The starting design was a 78-residue helical minibinder, modelled against a largely helical surface of bacterial dephospho-CoA kinase.

Target sequence: MIRVALAGGIGSGKSAATAYLRGRGYLVVDADEVAREVVRPGRPAFMALVDAFGSALLDPSGALDRAFLAGIVFSDPSARRRVEAITHPRIGEAMAAVLEGAAGDVAFVALPLYRSEHRDLLGLDEVWALEVSPETALARLSAERNMEPADARARIAAQVTNEERRRLADRVIDNEGSLEDLHRSLDDALAGLGAGARRG

Starting binder sequence: SYKLYILLLYLIAAKMGNGFWASFLDEDYNEEDRSPEGSGEFSSEEKSLLEKYAKKIKEAKSDEEIRQIYFEIAAEVQ

The binder's first helix gathered L9, I12, A13 and M16 around target F74, while its L7, Y10 and L11 lay against target R155. The second helix set W21 among target L69, A70, V73 and V83, and the fourth rested on target G71, F74 and S75. All structures and binding effects described here came from computation, not experiment. Each mutation was made in the working design, the best so far, which at first was the starting sequence.

The binder with I12W was predicted to underperform the working design. Tryptophan still touched target F74, as isoleucine had, but binder M16 and L25 lost their contacts with that ring. The bulky indole may have crowded a patch that several side chains shared.

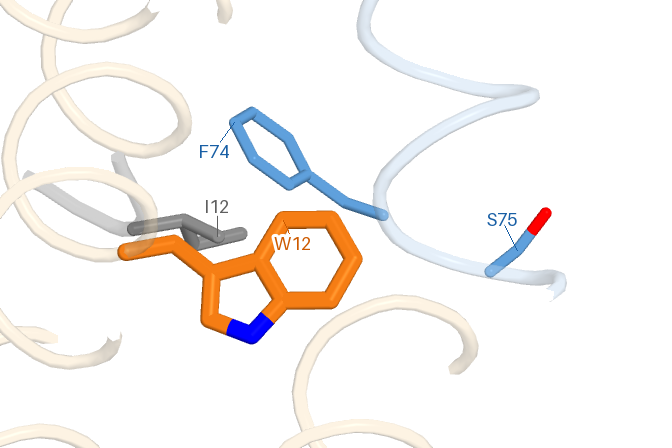
Binder mutation I12W is shown beside target F74 and S75, with the old side chain gray, the new one orange and target residues blue. Throughout, dashed lines are the polar contacts of just the one model drawn; the text goes by what most predictions agree on, which may be fewer bonds.

In silico, the Y29M variant's affinity was on par with the working design. This second-helix tyrosine had made no lasting contact with the target, whereas methionine reached target R155. The added contact apparently counted for little, and tyrosine stayed.

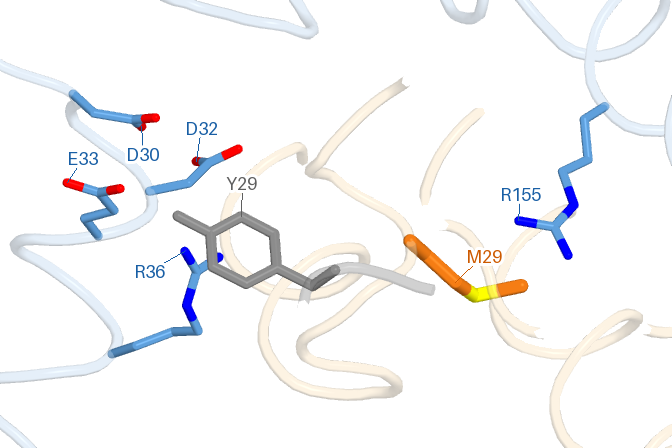
Y29M is shown with target D32, R36 and R155.

The predicted affinity conferred by A13V trailed far behind that of the working design. Alanine had sat against target F74, but valine found no stable partner. The binder shifted, and its R67 lost a hydrogen bond to the backbone of target S75. There was probably no room for a branched side chain.

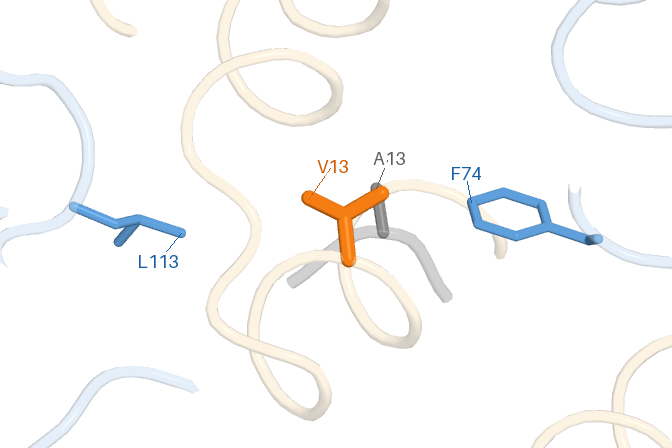
A13V is shown with target F74 and L113.

The binder with L7Y was computed to bind less well than the working design. Tyrosine kept leucine's contacts with target D151 and R155 and added hydrogen bonds to D151. However, the salt bridge between binder D26 and target R155 disappeared, a loss that may have helped outweigh the gains.

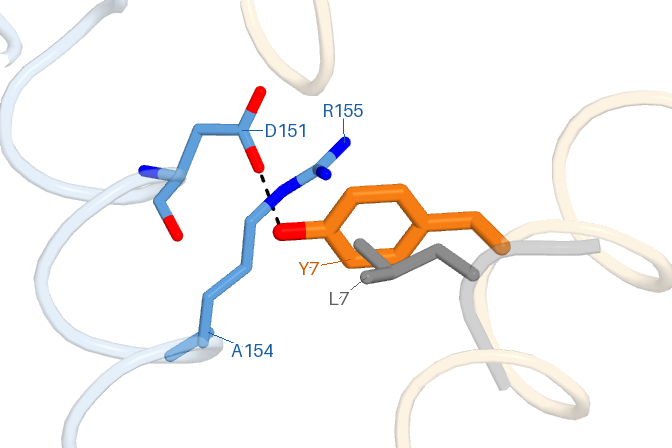
L7Y is shown with target D151, A154 and R155.

The L7K variant's modelled affinity was level with that of the working design, so leucine remained. Lysine formed a salt bridge with target D151 but also brought its positive charge near target R155. The attraction and repulsion plausibly cancelled.

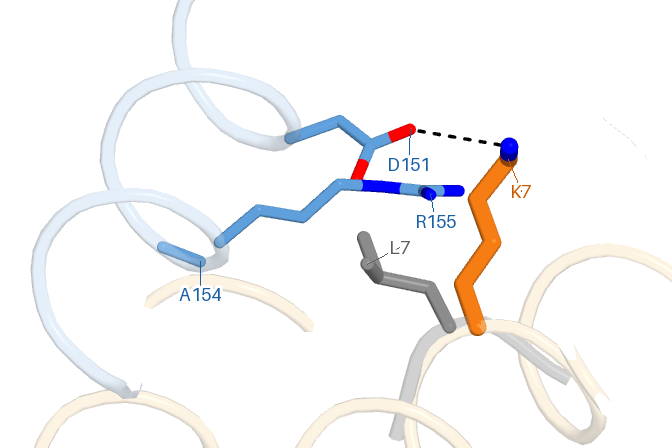
L7K is shown with target D151, A154 and R155.

With L50W, predicted affinity fell far below that of the working design. Leucine on the third helix had touched target A150 and A154, while tryptophan kept only A154. Binder R67 also lost its hydrogen bond to target S75, suggesting that the large ring disturbed the fit beyond its own site.

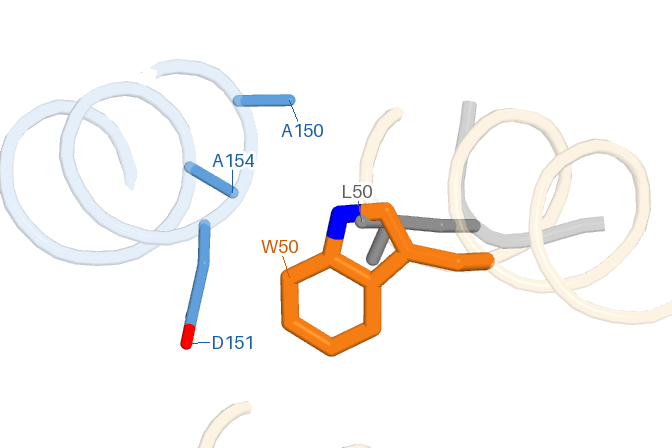
L50W is shown with target A150, D151 and A154.

The binder with Y10E underperformed the working design in the predictions. Glutamate replaced tyrosine's packing against target R155 with a salt bridge. A broad ring may have suited this arginine better than a charge, which must shed water to pair.

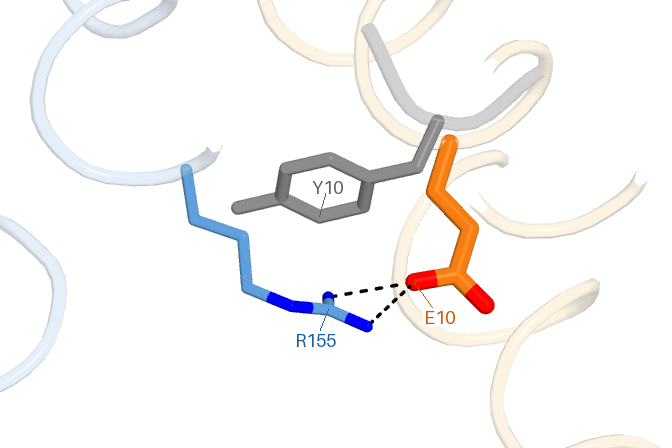
Y10E is shown with target R155.

In silico, the W21L variant's affinity improved greatly over the working design. Leucine kept target A70 and V73, gave up L69 and V83, and gained F74, although binder L25 lost its own contact with that ring. The smaller side chain probably fitted this hydrophobic patch more comfortably. W21L was carried forward.

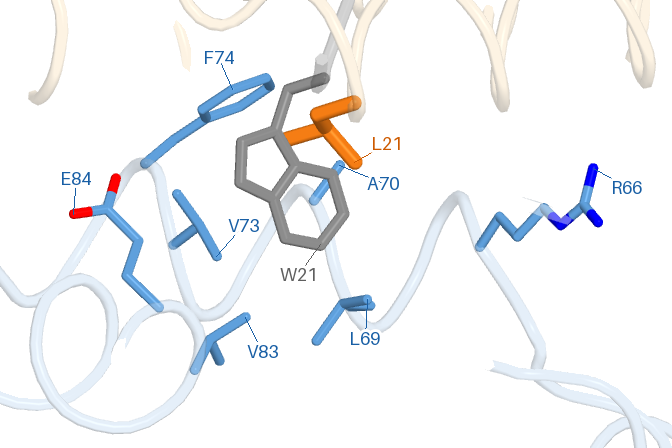
W21L is shown with target L69, A70, V73, F74 and V83.

The computed affinity conferred by R67N trailed that of the new working design. Like arginine, asparagine on the fourth helix touched target S75 and hydrogen-bonded to its backbone. The contacts therefore did not explain the decline.

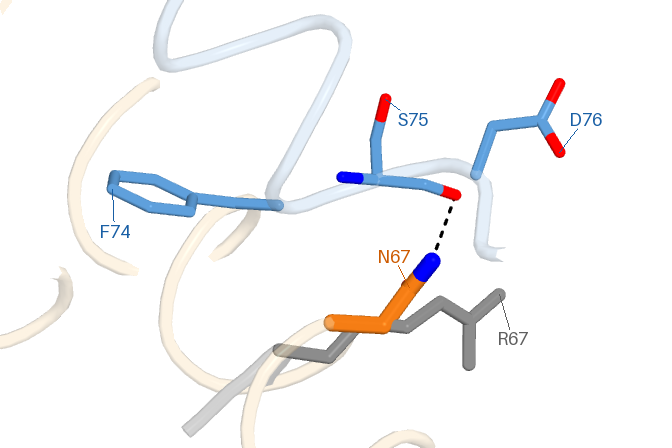
R67N is shown with target F74, S75 and D76.

The binder with Y70E was predicted to fall far short of the working design. The fourth-helix tyrosine had spanned target G71, F74 and S75. Glutamate retained only F74, and binder F71 also lost target S75. A smaller, charged group was probably a poor cover for this uncharged surface.

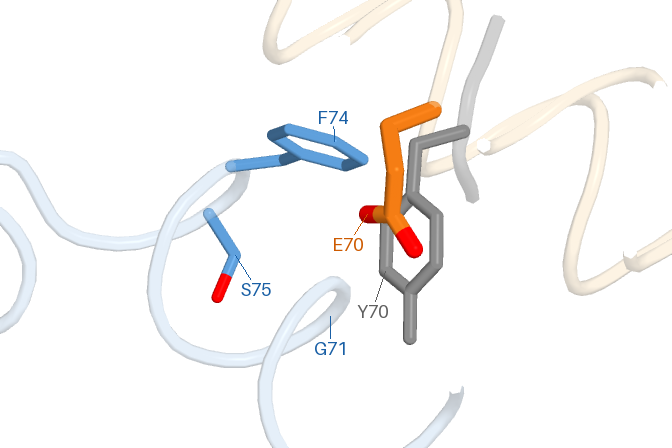
Y70E is shown with target G71, F74 and S75.

The I12L variant's computed affinity was about the same as that of the working design, and isoleucine was retained. Both side chains touched target F74. Unlike tryptophan, leucine preserved the original volume, which may explain why it was tolerated.

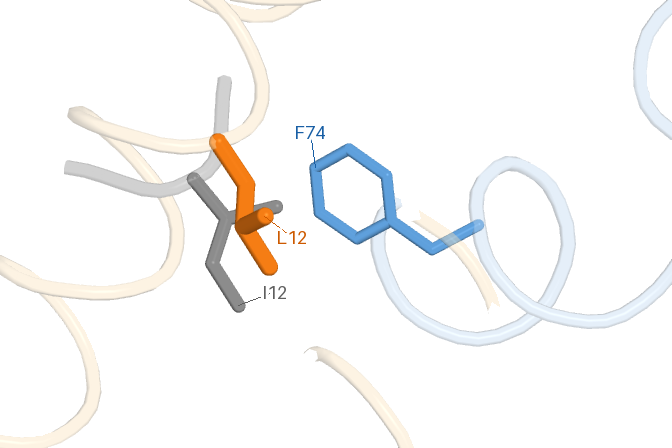
I12L is shown with target F74.

The predicted affinity conferred by L7Y, now on the W21L background, again trailed that of the working design. Where leucine had simply rested against target D151 and R155, tyrosine hydrogen-bonded to both. As before, binder L50 lost target A150, hinting that the ring was accommodated at the expense of nearby packing.

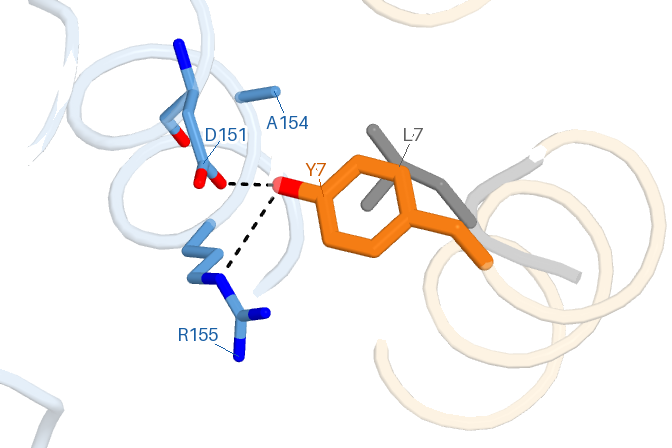
L7Y is shown with target D151, A154 and R155.

The binder with G17Y was modelled as weaker than the working design. Glycine, in the loop between the first two helices, had only grazed target L113 and R115, whereas tyrosine lay against target R115 and V160. Glycine allows backbone angles that strain other residues, and the loop may have needed that freedom.

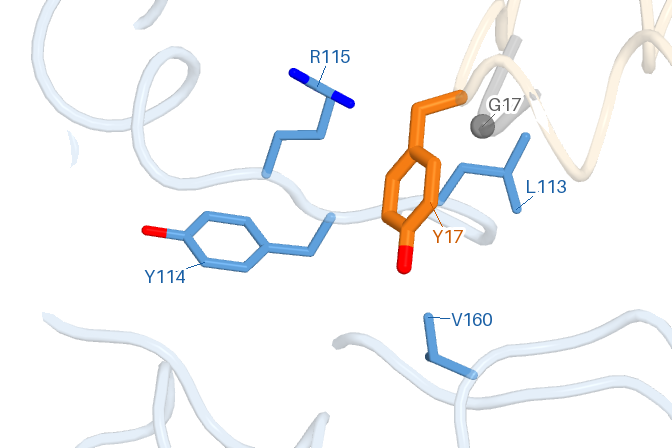
G17Y is shown with target L113, R115 and V160.

In silico, the A54Y variant's affinity declined relative to the working design. The third-helix alanine had been just within reach of target A154. Tyrosine met target A157, but binder L11 lost target R155, so the added bulk may have unsettled the first helix.

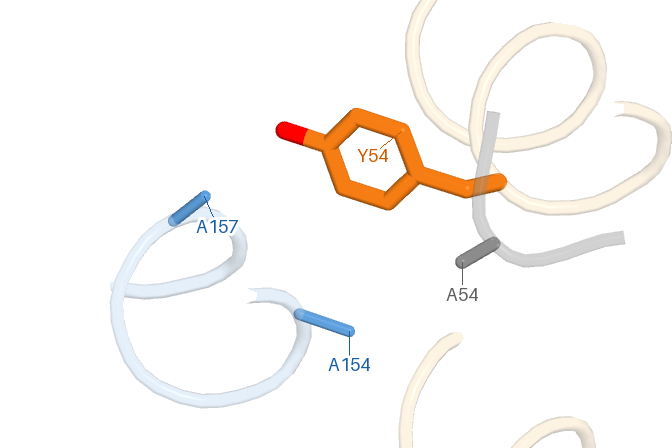
A54Y is shown with target A154 and A157.

With L21A, expected affinity dropped far below that of the working design. Alanine kept target F74 but lost A70 and V73, and binder F20 exchanged target A35 and I91 for L69. Position 21 thus appeared to need an intermediate size, with tryptophan too large and alanine too small.

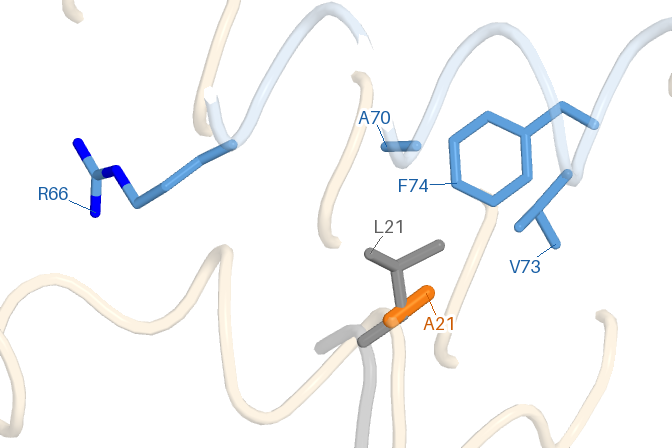
L21A is shown with target A70, V73 and F74.

The binder with D28A was predicted to outbind the working design. The second-helix aspartate had formed a salt bridge with target R66. Alanine still touched that arginine, and binder E31 took over the bridge. Charge pairing thus survived, and alanine's greater preference for helices may have added stability. D28A joined W21L in the working design.

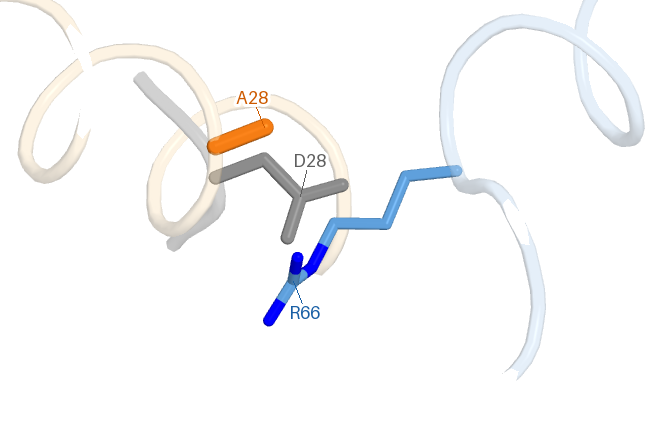
D28A is shown with target R66.

The F24L variant's modelled affinity improved over that of the working design. Leucine on the second helix kept target R36, V39 and R66, but lost L64, L69 and a backbone hydrogen bond to R66. Meanwhile, binder F20 gained target T87 and I91, and binder S23 hydrogen-bonded to the backbone of target D32. Removing the ring may have let these neighbours settle closer. F24L was kept.

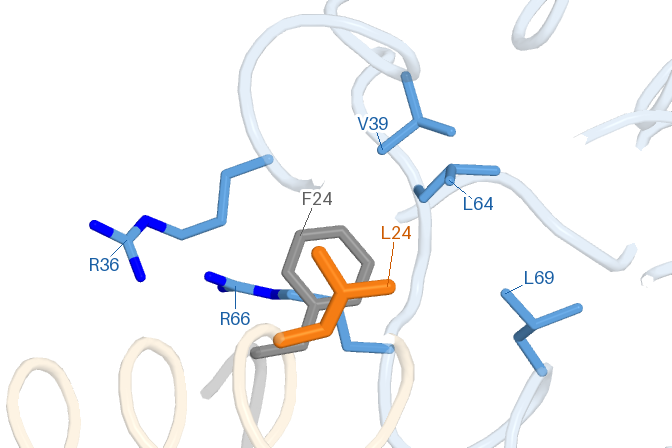
F24L is shown with target R36, V39, L64, R66 and L69.

The predicted affinity conferred by Y29F roughly equalled that of the working design. By this stage the tyrosine hydrogen-bonded to target D151, while phenylalanine only brushed target D151 and R155. The hydroxyl seemed to contribute little, and the mutation was not adopted.

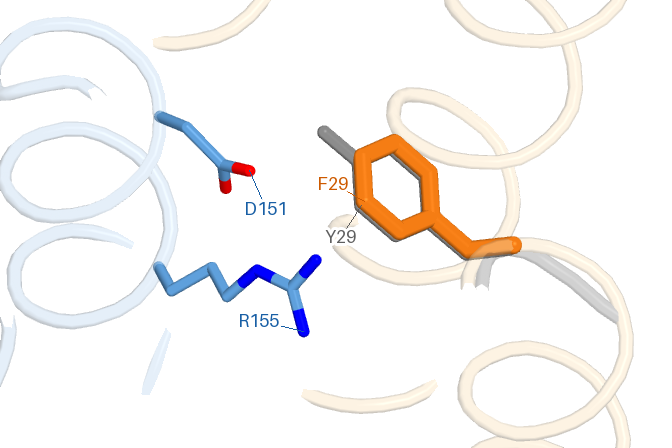
Y29F is shown with target D151 and R155.

The best design overall combined W21L, F24L and D28A, and was predicted to bind far better than the start, with a confidently modelled interface.

Final binder sequence: SYKLYILLLYLIAAKMGNGFLASLLDEAYNEEDRSPEGSGEFSSEEKSLLEKYAKKIKEAKSDEEIRQIYFEIAAEVQ

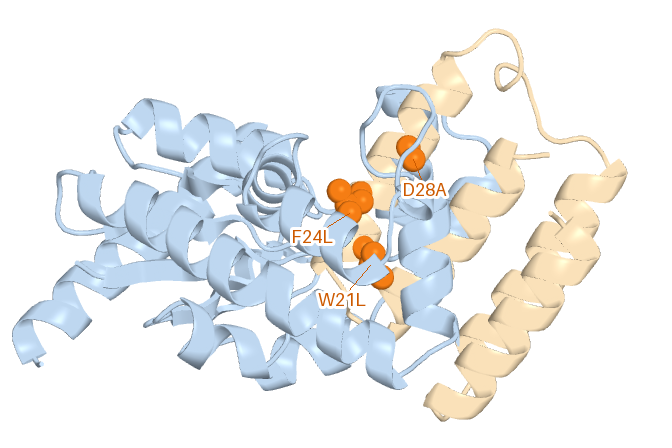
The final complex is shown with the target pale blue, the binder pale orange and the side chains changed by W21L, F24L and D28A as orange spheres.

Against this target, the predictions favored closely fitted hydrophobic packing around F74, supplied by binder L9, I12, A13, M16, L21 and Y70. On the binder, position 13 did best with a small alanine, 12 with isoleucine or leucine, and 70 with its aromatic ring. Leucine was preferred at 21, facing target A70 and V73, and at 24, facing target R36, V39 and R66. Alanine suited binder position 28, with nearby glutamates pairing with target R66, while glycine at 17 and arginine at 67 were worth keeping. Position 29 tolerated both replacements tried.

The changes to avoid were added bulk at binder positions 12, 13, 17, 50 and 54, tyrosine at 7, too small a side chain at 21, and glutamate in place of tyrosine at 10 or 70. A new hydrogen bond or salt bridge was no guarantee of better predicted binding, which seemed to depend more on side chains that filled their space and left room for their neighbours.